Client: The target is the DUF2493 domain-containing protein from Bacteria, and the binder is an antibody Fv with one heavy and one light variable chain, each numbered sequentially as shown.
Target sequence: MRVAIVGSRDRKDREAVAAAVRALPSGTVVVSGGCDGPDIWAAETARECGLEVVEHLPDLTGCRRRHEYTEAYYARNRVVAADCDQMIAFVNQARKGGTEYTIKQALKAGKPVQIM
Starting antibody, heavy then light: VH: DVQLQESGPSLVKPSQTLSLTCSVTGDSVDEGLWSWIRKFPGNRLEYMGYVHYDGNTRYNPSLKSRISITRDTSKNQYYLDLNSVTTEDTATYYCANNGFEYWGQGTLVTVSA VL: DIVLTQSPATLSVTPGNSVSLSCRASQSVGNKLHWYQQKSHESPRLLIKAASERMSGIPSRFSGSGSGTDFTLSINSVETEDFGMYFCQQSYRQPITFGGGTKLEIK

Predicted complex (target, then binder):
Amino acid sequence: MRVAIVGSRDRKDREAVAAAVRALPSGTVVVSGGCDGPDIWAAETARECGLEVVEHLPDLTGCRRRHEYTEAYYARNRVVAADCDQMIAFVNQARKGGTEYTIKQALKAGKPVQIM
Amino acid sequence: DVQLQESGPSLVKPSQTLSLTCSVTGDSVDEGLWSWIRKFPGNRLEYMGYVHYDGNTRYNPSLKSRISITRDTSKNQYYLDLNSVTTEDTATYYCANNGFEYWGQGTLVTVSA
Amino acid sequence: DIVLTQSPATLSVTPGNSVSLSCRASQSVGNKLHWYQQKSHESPRLLIKAASERMSGIPSRFSGSGSGTDFTLSINSVETEDFGMYFCQQSYRQPITFGGGTKLEIK
């Protein structure tokens, strides 16, 4: 089973992310976008637990302008949503930003999303 | 037309902080991702890190305790600070956007007693 | 870190002949492998992104191929302006890393 752990860099609750990862069954593959905050905390904890981690980084090579960087981030988020069977999302209070886009992509694909 | 230009000292003593400035024209520092790369004697390139248009940074882990990349959007500049340098930090330093399409001409910094 | 090994270290060629430069990754990088040219006293120039996508303004004699761990930069009919260093770079995993370079010199 492939579980994406995503979230807003506004989150400060590292231990909540770690607890969610520790609760995953053995053999789970943790899918991460490599962002600061929940994405990295999940990847670190998954490795400590002996779980396989798959990171999808944005392809920024050849980008010049802000809209190109922004699209590269969105493209990476689409890959994260597509590569998982389910998602755990650590949202910010405003419910804004890239995490919300990634949640929408997973829901469009019929994948269960747990909001934290 | 985007242009980047490095400036700063060409000689730094061991244990001091290496400080460089990148001046950007033709684009805004708050509209991109801006990086530092260095090239050692012997042609080895090392990616050092970037500053994001939202102000966030990401650094090469090998430098994380010593490196700081900052920006001043009012001057349209961004900066490299590398603490506690040794002779092994002698290199040509380049500023570049993080898409690596725009590069400065590079500045040689020698670390020597 | 992902290590990129470039070979040969130096390649001497008579203008008009064709050459191939190799980059081998220590683990798969998919297609996240990019090629740069650096001429004497110049900054690096991005030639090819994503293994095979030629950047705007790059002459068609440059082409890239490969995926996974083995990548090739090909230069058909080398011109005198092509001599210099060539570097590969991966963006698959942090930190971004570069190969050690191949020096292309005109025989």
All structures and binding effects discussed here are computed predictions, not measurements.
The first step makes four mutations: in the heavy chain, glutamate 31 to serine, tyrosine 53 to phenylalanine and glycine 99 to asparagine; in the light chain, methionine 55 to valine. Does this sacrifice binding strength?

Consultant: Yes, predicted strength is sacrificed, and by a large margin, so the starting design remains the incumbent. There, heavy Glu31 in CDR-H1 lies against the target's Arg66 and shares a backbone-to-backbone hydrogen bond with it. Heavy Tyr53 in CDR-H2 covers Arg66 and hydrogen-bonds to the target's Thr70. Heavy Gly99 in CDR-H3 uses its backbone to bond with the target's Gly62 and Tyr69, while light Met55 in CDR-L2 only grazes Gly62. The variant's pose is too uncertain to read new contacts. One likely factor is that phenylalanine has no hydroxyl with which to keep the Thr70 bond, but the four mutations can't be separated.

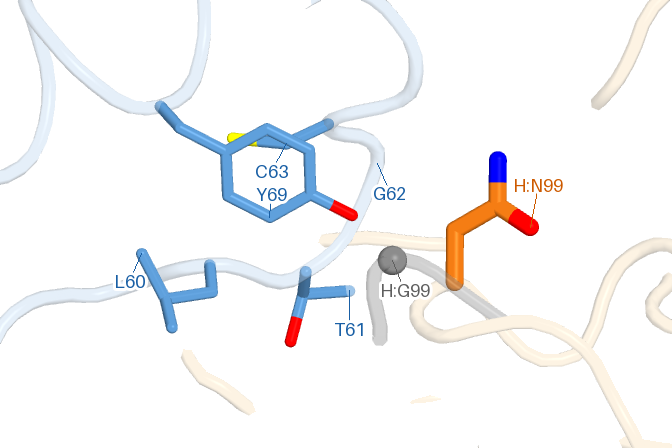
Heavy glycine 99 to asparagine, with the target's Leu60, Thr61, Gly62, Cys63 and Tyr69; the old side chain is gray, the new one orange and the target blue. Throughout, dashed lines are the polar contacts of just the one model drawn; the text follows the consensus of the predictions, so the two can differ.

Client: The next step, again from the starting design, changes heavy aspartate 27 to glutamate, heavy tyrosine 53 to phenylalanine, heavy arginine 58 to tyrosine, and light tyrosine 92 to tryptophan. What is your best estimate: does it strengthen, weaken or preserve binding?

Consultant: It weakens binding, by this estimate, and the incumbent stays. The clearest loss is probably at heavy Arg58 in CDR-H2. In the incumbent it forms a salt bridge with the target's Asp36 and a side-chain hydrogen bond to the backbone of Gly34. Tyrosine carries no positive charge, so it can't replace that salt bridge. Heavy Tyr53 again gives up the hydroxyl that reaches Thr70. Heavy Asp27 and light Tyr92 have only marginal contact, with the target's Arg64 and Leu57 respectively. The new pose is not reliable enough to show what replaces any of this.

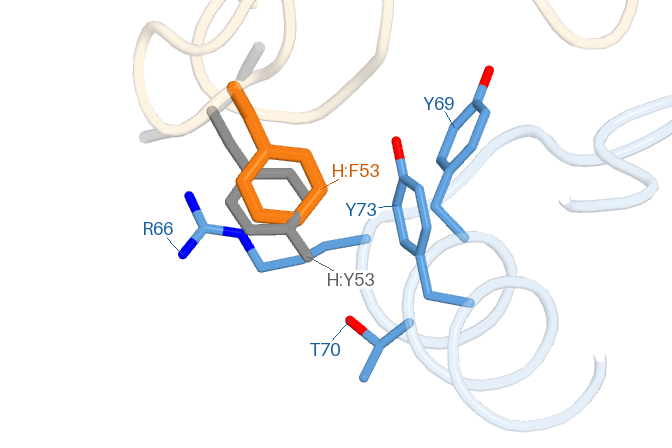
Heavy tyrosine 53 to phenylalanine, with the target's Arg66, Tyr69, Thr70 and Tyr73.

Client: Now four heavy-chain mutations: glutamate 31 to glutamine, leucine 33 to isoleucine, histidine 52 to isoleucine, and asparagine 56 to aspartate. Would this variant bind better or worse than the incumbent?

Consultant: Worse than the incumbent, the model predicts, so nothing is carried forward. This time the contacts can be read. Gln31 keeps the backbone bond to the target's Arg66 but no longer lies against that residue. Ile33 in CDR-H1 still touches the target's Tyr69, as Leu33 does. Asp56 in CDR-H2 gains a salt bridge with the target's Arg9, where Asn56 has only a glancing contact. Against that gain, His52 both touches and hydrogen-bonds to the target's Tyr73, and Ile52 does neither. An apolar side chain can't make that bond, which may be part of the cost.

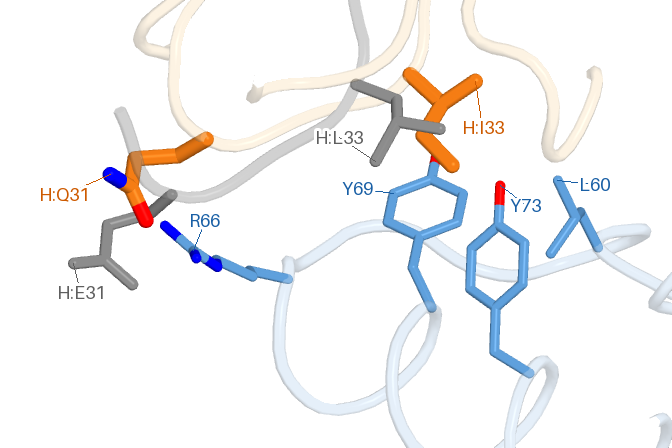
Heavy leucine 33 to isoleucine and glutamate 31 to glutamine, with the target's Leu60, Arg66, Tyr69 and Tyr73.

Client: Please excuse the basic question, but what does this step do to affinity: heavy glutamate 31 to aspartate, tyrosine 53 to glutamine, and arginine 58 to glutamine?

Consultant: It reduces predicted affinity severely, and the incumbent stands. Glu31 and Tyr53 both sit against the target's Arg66, and Arg58 pairs with Asp36. Glutamine at 58 is polar but uncharged, so the salt bridge to Asp36 would be lost; glutamine at 53 also removes an aromatic ring. Those are plausible contributors, not proven ones, because the three mutations come together and the variant's pose is unclear.

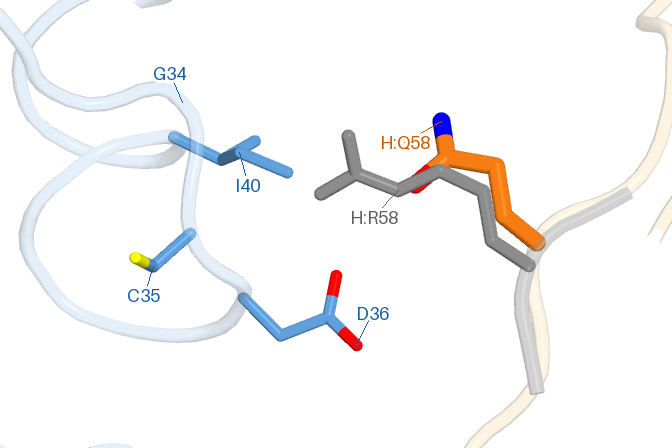
Heavy arginine 58 to glutamine, the variant laid onto the earlier design's pose, with the target's Gly34, Cys35, Asp36 and Ile40.

Client: Next, two mutations in CDR-H3: heavy asparagine 97 to histidine and heavy tyrosine 102 to leucine. Better, worse or tie?

Consultant: Tie, as predicted, and the incumbent is kept. The side chain of Asn97 hydrogen-bonds to the backbone of the target's Cys63, whereas His97 has only slight contact with Tyr69. Tyr102 lies against the target's Arg64, and Leu102 loses that contact. The whole pose shifts, however. Heavy Glu31 moves from Arg66 to Tyr69, heavy Leu33 from Tyr69 to Leu60, and heavy Asn56 now meets Asp36, while heavy Tyr53 leaves Arg66. The new contacts may offset the lost ones.

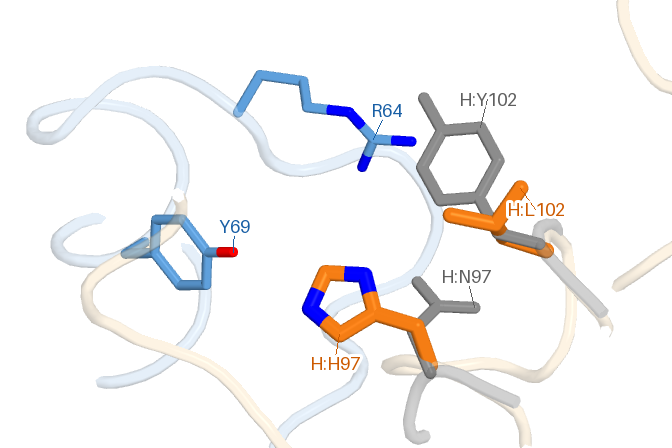
Heavy asparagine 97 to histidine and tyrosine 102 to leucine, the old binder laid onto the new pose, with the target's Arg64 and Tyr69.

Client: This step takes heavy histidine 52 to isoleucine, heavy asparagine 56 to glutamine, and light tyrosine 92 to glutamine. Does it sacrifice binding strength?

Consultant: Yes, the prediction is a loss of strength, and the incumbent stays. His52 is the main contact at stake, through its hydrogen bond to the target's Tyr73, which isoleucine can't form. Asn56 and light Tyr92, in CDR-L3, touch the target's Arg9 and Leu57 only lightly. With no dependable pose for the variant, the share of each mutation remains open.

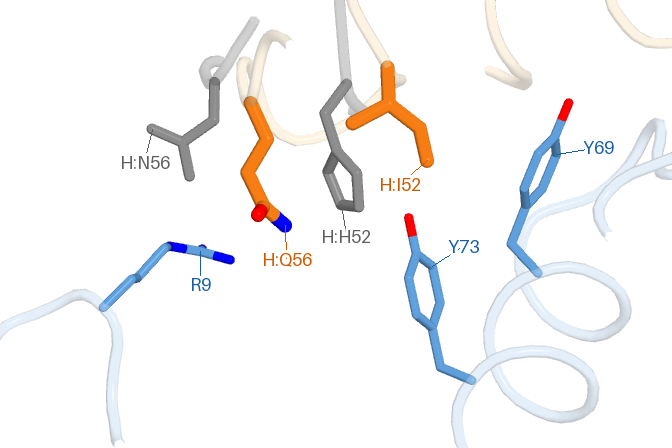
Heavy histidine 52 to isoleucine and asparagine 56 to glutamine, with the target's Arg9, Tyr69 and Tyr73.

Client: Now four more in the heavy chain: glycine 32 to aspartate, leucine 33 to tyrosine, asparagine 98 to leucine, and glycine 99 to asparagine. Does this strengthen, weaken or preserve binding, as best you can estimate?

Consultant: It strengthens binding, by this estimate, and all four mutations are carried into a new incumbent. Asp32 now touches the target's Arg64 and Tyr69 and hydrogen-bonds to Tyr69, where Gly32 offers little. Tyr33 keeps the contact with Tyr69 and adds a hydrogen bond to Tyr73. Leu98 fills out a formerly slight contact with Leu60 and Tyr69. Asn99 trades glycine's backbone bonds for side-chain bonds to the backbones of Leu60 and Cys63, and also meets Thr61. Heavy His52 loses its bond to Tyr73 and heavy Asn97 its bond to Cys63. The larger side chains probably cover more of the target, though no single mutation can claim the gain. Asparagine 99 also appears in the badly weakened first step, so its value may depend on its neighbors.

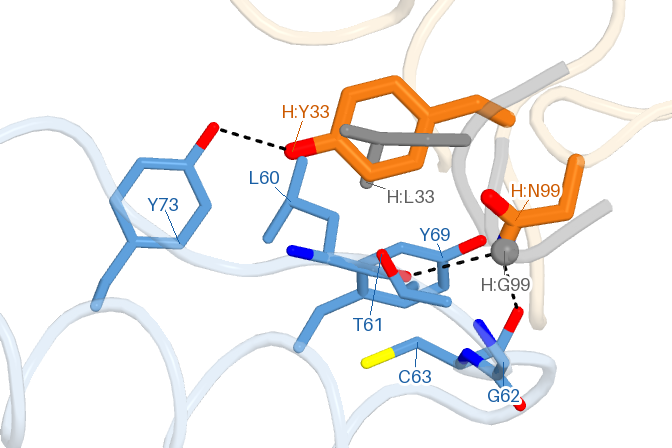
Heavy glycine 99 to asparagine and leucine 33 to tyrosine, with the target's Leu60, Thr61, Gly62, Cys63, Tyr69 and Tyr73.

Client: From that incumbent, heavy tyrosine 53 goes to lysine and heavy asparagine 99 to arginine. Would the variant bind better or worse?

Consultant: Much worse than the incumbent, according to the prediction, so both mutations are dropped. Tyr53 rests against the target's Arg66 and Tyr69, and Asn99 bonds to the backbones of Leu60 and Cys63. Lysine 53 would place a positive charge near positively charged Arg66, so repulsion is a reasonable inference. The pose is too uncertain to show where either new side chain goes.

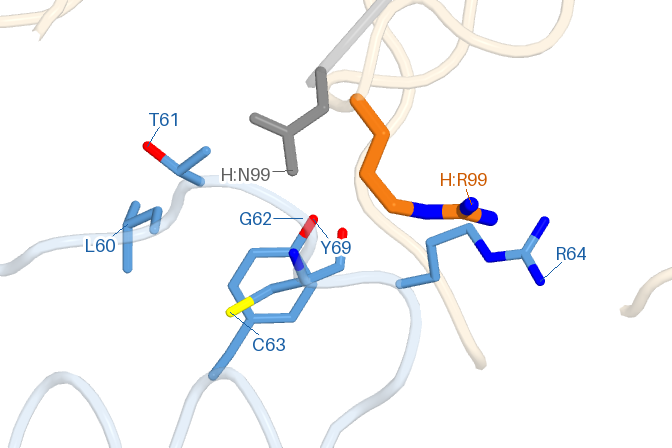
Heavy asparagine 99 to arginine, the variant laid onto the earlier design's pose, with the target's Leu60, Thr61, Gly62, Cys63, Arg64 and Tyr69.

Client: What does changing heavy aspartate 32 to glutamate and heavy tyrosine 33 to arginine do to affinity?

Consultant: It lowers affinity greatly in the prediction, and the incumbent remains. Asp32 contacts the target's Arg64 and Tyr69, and Tyr33 contacts Tyr69 and hydrogen-bonds to Tyr73. Glutamate keeps the negative charge but is longer. Arginine replaces an aromatic ring with a positive charge, which looks like the more disruptive change. That is only an inference, since the pair is not split and the new contacts can't be read.

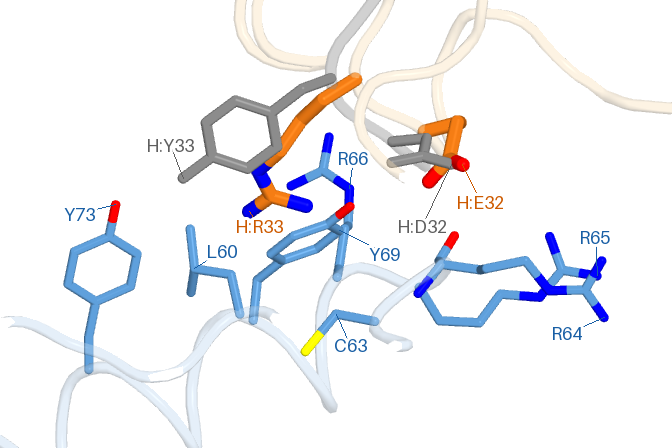
Heavy aspartate 32 to glutamate and tyrosine 33 to arginine, the variant laid onto the earlier design's pose, with the target's Leu60, Cys63, Arg64, Arg65, Arg66, Tyr69 and Tyr73.

Client: Tag this one better, worse or tie: heavy aspartate 30 to threonine with heavy asparagine 56 to aspartate.

Consultant: Worse, and by a wide predicted margin; the incumbent stays. Asp30 in CDR-H1 forms a salt bridge with the target's Arg66 and a hydrogen bond to it through its own backbone. Threonine is uncharged, so the salt bridge would go, which may explain much of the loss. Asn56 has only a light touch on Arg9. The variant's pose doesn't reveal whether Asp56 reaches that arginine here.

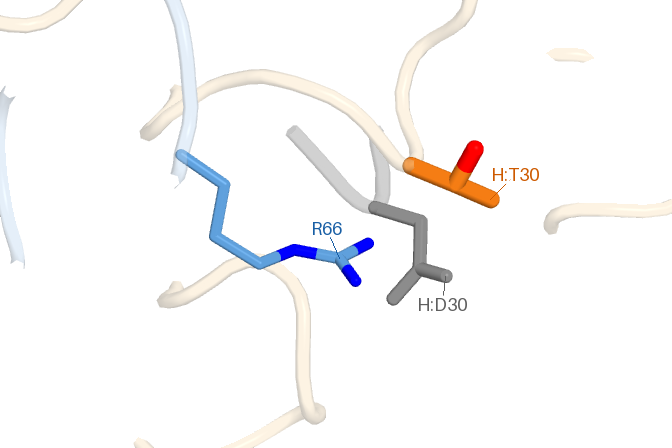
Heavy aspartate 30 to threonine, with the target's Arg66.

Client: Does changing heavy tyrosine 33 to phenylalanine and light arginine 93 to lysine sacrifice strength?

Consultant: Yes, some strength is expected to be lost, and the incumbent is unchanged. Phe33 still lies against the target's Tyr69 but, lacking a hydroxyl, loses the hydrogen bond to Tyr73. Light Arg93 in CDR-L3 forms a salt bridge with the target's Glu55; Lys93 keeps the positive charge yet makes no lasting contact. Both losses fit the result, and their shares can't be told apart.

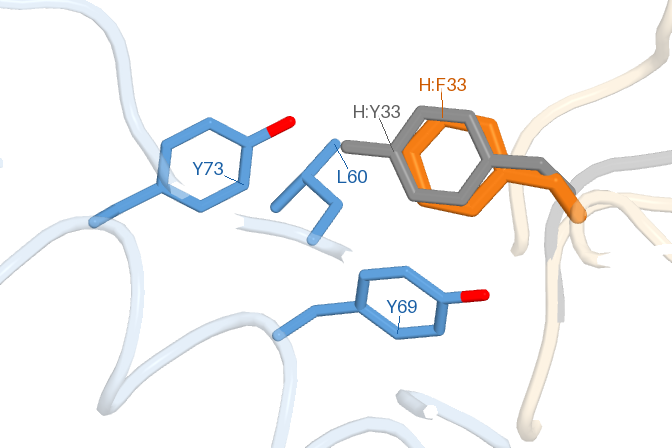
Heavy tyrosine 33 to phenylalanine, with the target's Leu60, Tyr69 and Tyr73.

Client: Next come heavy histidine 52 to asparagine and heavy asparagine 56 to glutamate. Would you estimate stronger, weaker or unchanged binding?

Consultant: Stronger, by this estimate, and both mutations join the incumbent. Position 52 has no lasting target contact before or after. Glu56 gains contact and a salt bridge with the target's Arg9, an apt pairing of opposite charges. Heavy Tyr53 adds a backbone hydrogen bond to Arg66, while heavy Glu31 loses its packing against Arg65 and Arg66. The new salt bridge is the likeliest help, but aspartate 56 makes one too in an earlier, weaker variant, so it doesn't guarantee a gain.

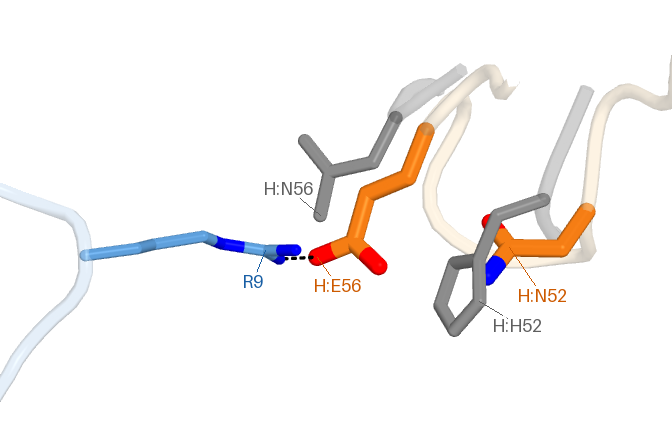
Heavy asparagine 56 to glutamate and histidine 52 to asparagine, with the target's Arg9.

Client: Would heavy tyrosine 53 to arginine plus light lysine 32 to arginine bind better or worse than the incumbent?

Consultant: Far worse, the model predicts, so the incumbent holds. Heavy Tyr53 touches the target's Arg66 and Tyr69, and Arg53 would set like charge near like charge at Arg66. Light Lys32 in CDR-L1 forms a salt bridge with the target's Asp59. Arginine has the same charge, so charge alone gives no reason to blame that mutation. The uncertain pose doesn't settle the matter.

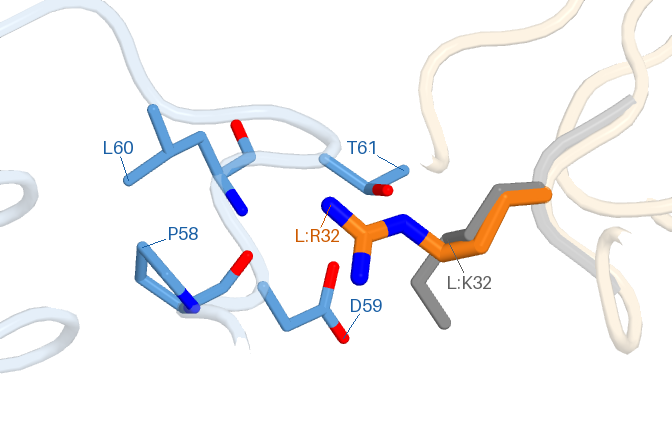
Light lysine 32 to arginine, the variant laid onto the earlier design's pose, with the target's Pro58, Asp59, Leu60 and Thr61.

Client: And what do heavy tyrosine 33 to arginine, tyrosine 53 to leucine and glutamate 56 to lysine do to affinity?

Consultant: They reduce it drastically in the prediction, and none is kept. Tyr33 and Tyr53 both lie against the target's Tyr69, and Glu56 pairs with Arg9. Lysine 56 would turn that attraction into repulsion, and the other two mutations remove aromatic rings. All three changes are plausible contributors, but the pose is too unclear to rank them.

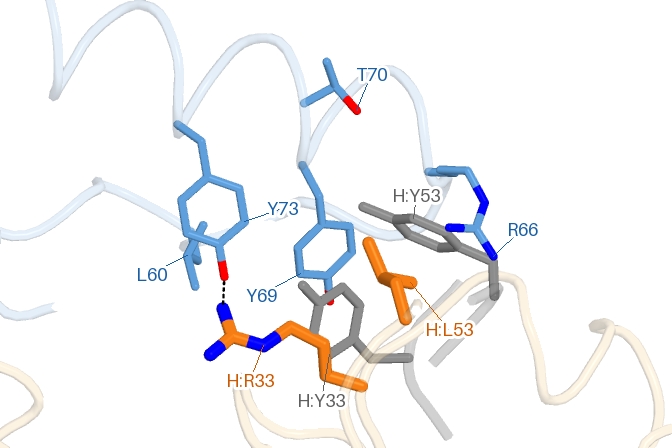
Heavy tyrosine 33 to arginine and tyrosine 53 to leucine, with the target's Leu60, Arg66, Tyr69, Thr70 and Tyr73.

Client: Better, worse or tie for heavy valine 29 to isoleucine, heavy arginine 58 to lysine, and light isoleucine 96 to tyrosine?

Consultant: Better, as predicted, and all three mutations are adopted. Lys58 keeps the salt bridge with the target's Asp36, as its positive charge allows. Position 29 has no lasting target contact before or after, and light Tyr96 in CDR-L3 only brushes Leu60. Heavy Glu31 regains contact with Arg65. These modest changes don't clearly explain the improvement.

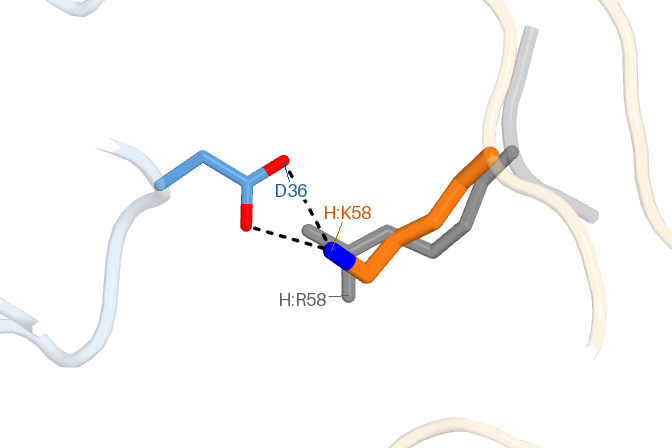
Heavy arginine 58 to lysine, with the target's Asp36.

Client: Which design stands at the end, and how does it compare with the start?

Consultant: The last incumbent is the overall best, with predicted binding far stronger than the starting design's and a confidently modelled interface.
Final antibody, heavy then light: VH: DVQLQESGPSLVKPSQTLSLTCSVTGDSIDEDYWSWIRKFPGNRLEYMGYVNYDGETKYNPSLKSRISITRDTSKNQYYLDLNSVTTEDTATYYCANLNFEYWGQGTLVTVSA VL: DIVLTQSPATLSVTPGNSVSLSCRASQSVGNKLHWYQQKSHESPRLLIKAASERMSGIPSRFSGSGSGTDFTLSINSVETEDFGMYFCQQSYRQPYTFGGGTKLEIK

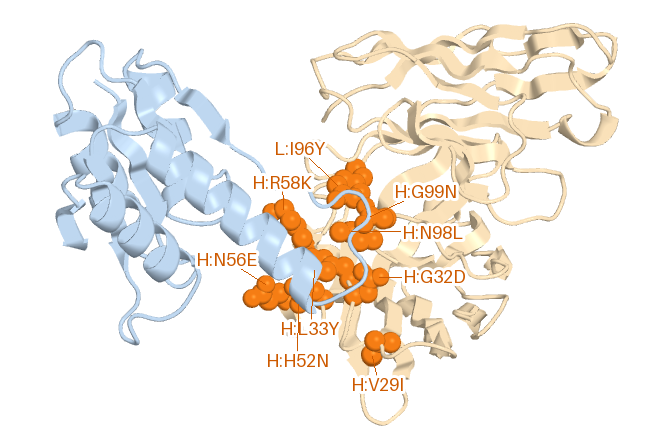
The whole final complex, with the target pale blue, the binder pale orange and the side chains that differ from the start shown as orange spheres.

Client: So what does this target want from a binder?

Consultant: The predictions favor matching its charges and covering its tyrosine. The target's Arg9, Arg64, Arg65 and Arg66 call for acidic heavy-chain residues: Asp27, Asp30, Glu31, Asp32, Asp54 and Glu56 all meet them in the final design. Size matters as well as charge, perhaps: glutamate 56 appears in a gain, while aspartate 56 appears only in losses, always with other mutations.

Around the target's Tyr69, the predictions favor tyrosine at heavy 33 and 53, with Leu98 alongside. Every replacement tried for Tyr53 falls in a weaker variant, though never alone. Asn99 suits the loop at Leu60 to Cys63 in the final setting, but not demonstrably in every setting.

Positive charge belongs opposite the target's acids: heavy Lys58 or Arg58 at Asp36, light Lys32 at Asp59, and light Arg93 at Glu55. Avoid uncharged residues at heavy 58, and avoid lysine or arginine at heavy 33, 53, 56 and 99, since every variant carrying one there is predicted to be far weaker. Those mutations also came in groups, so treat each as a strong caution, not an isolated proof.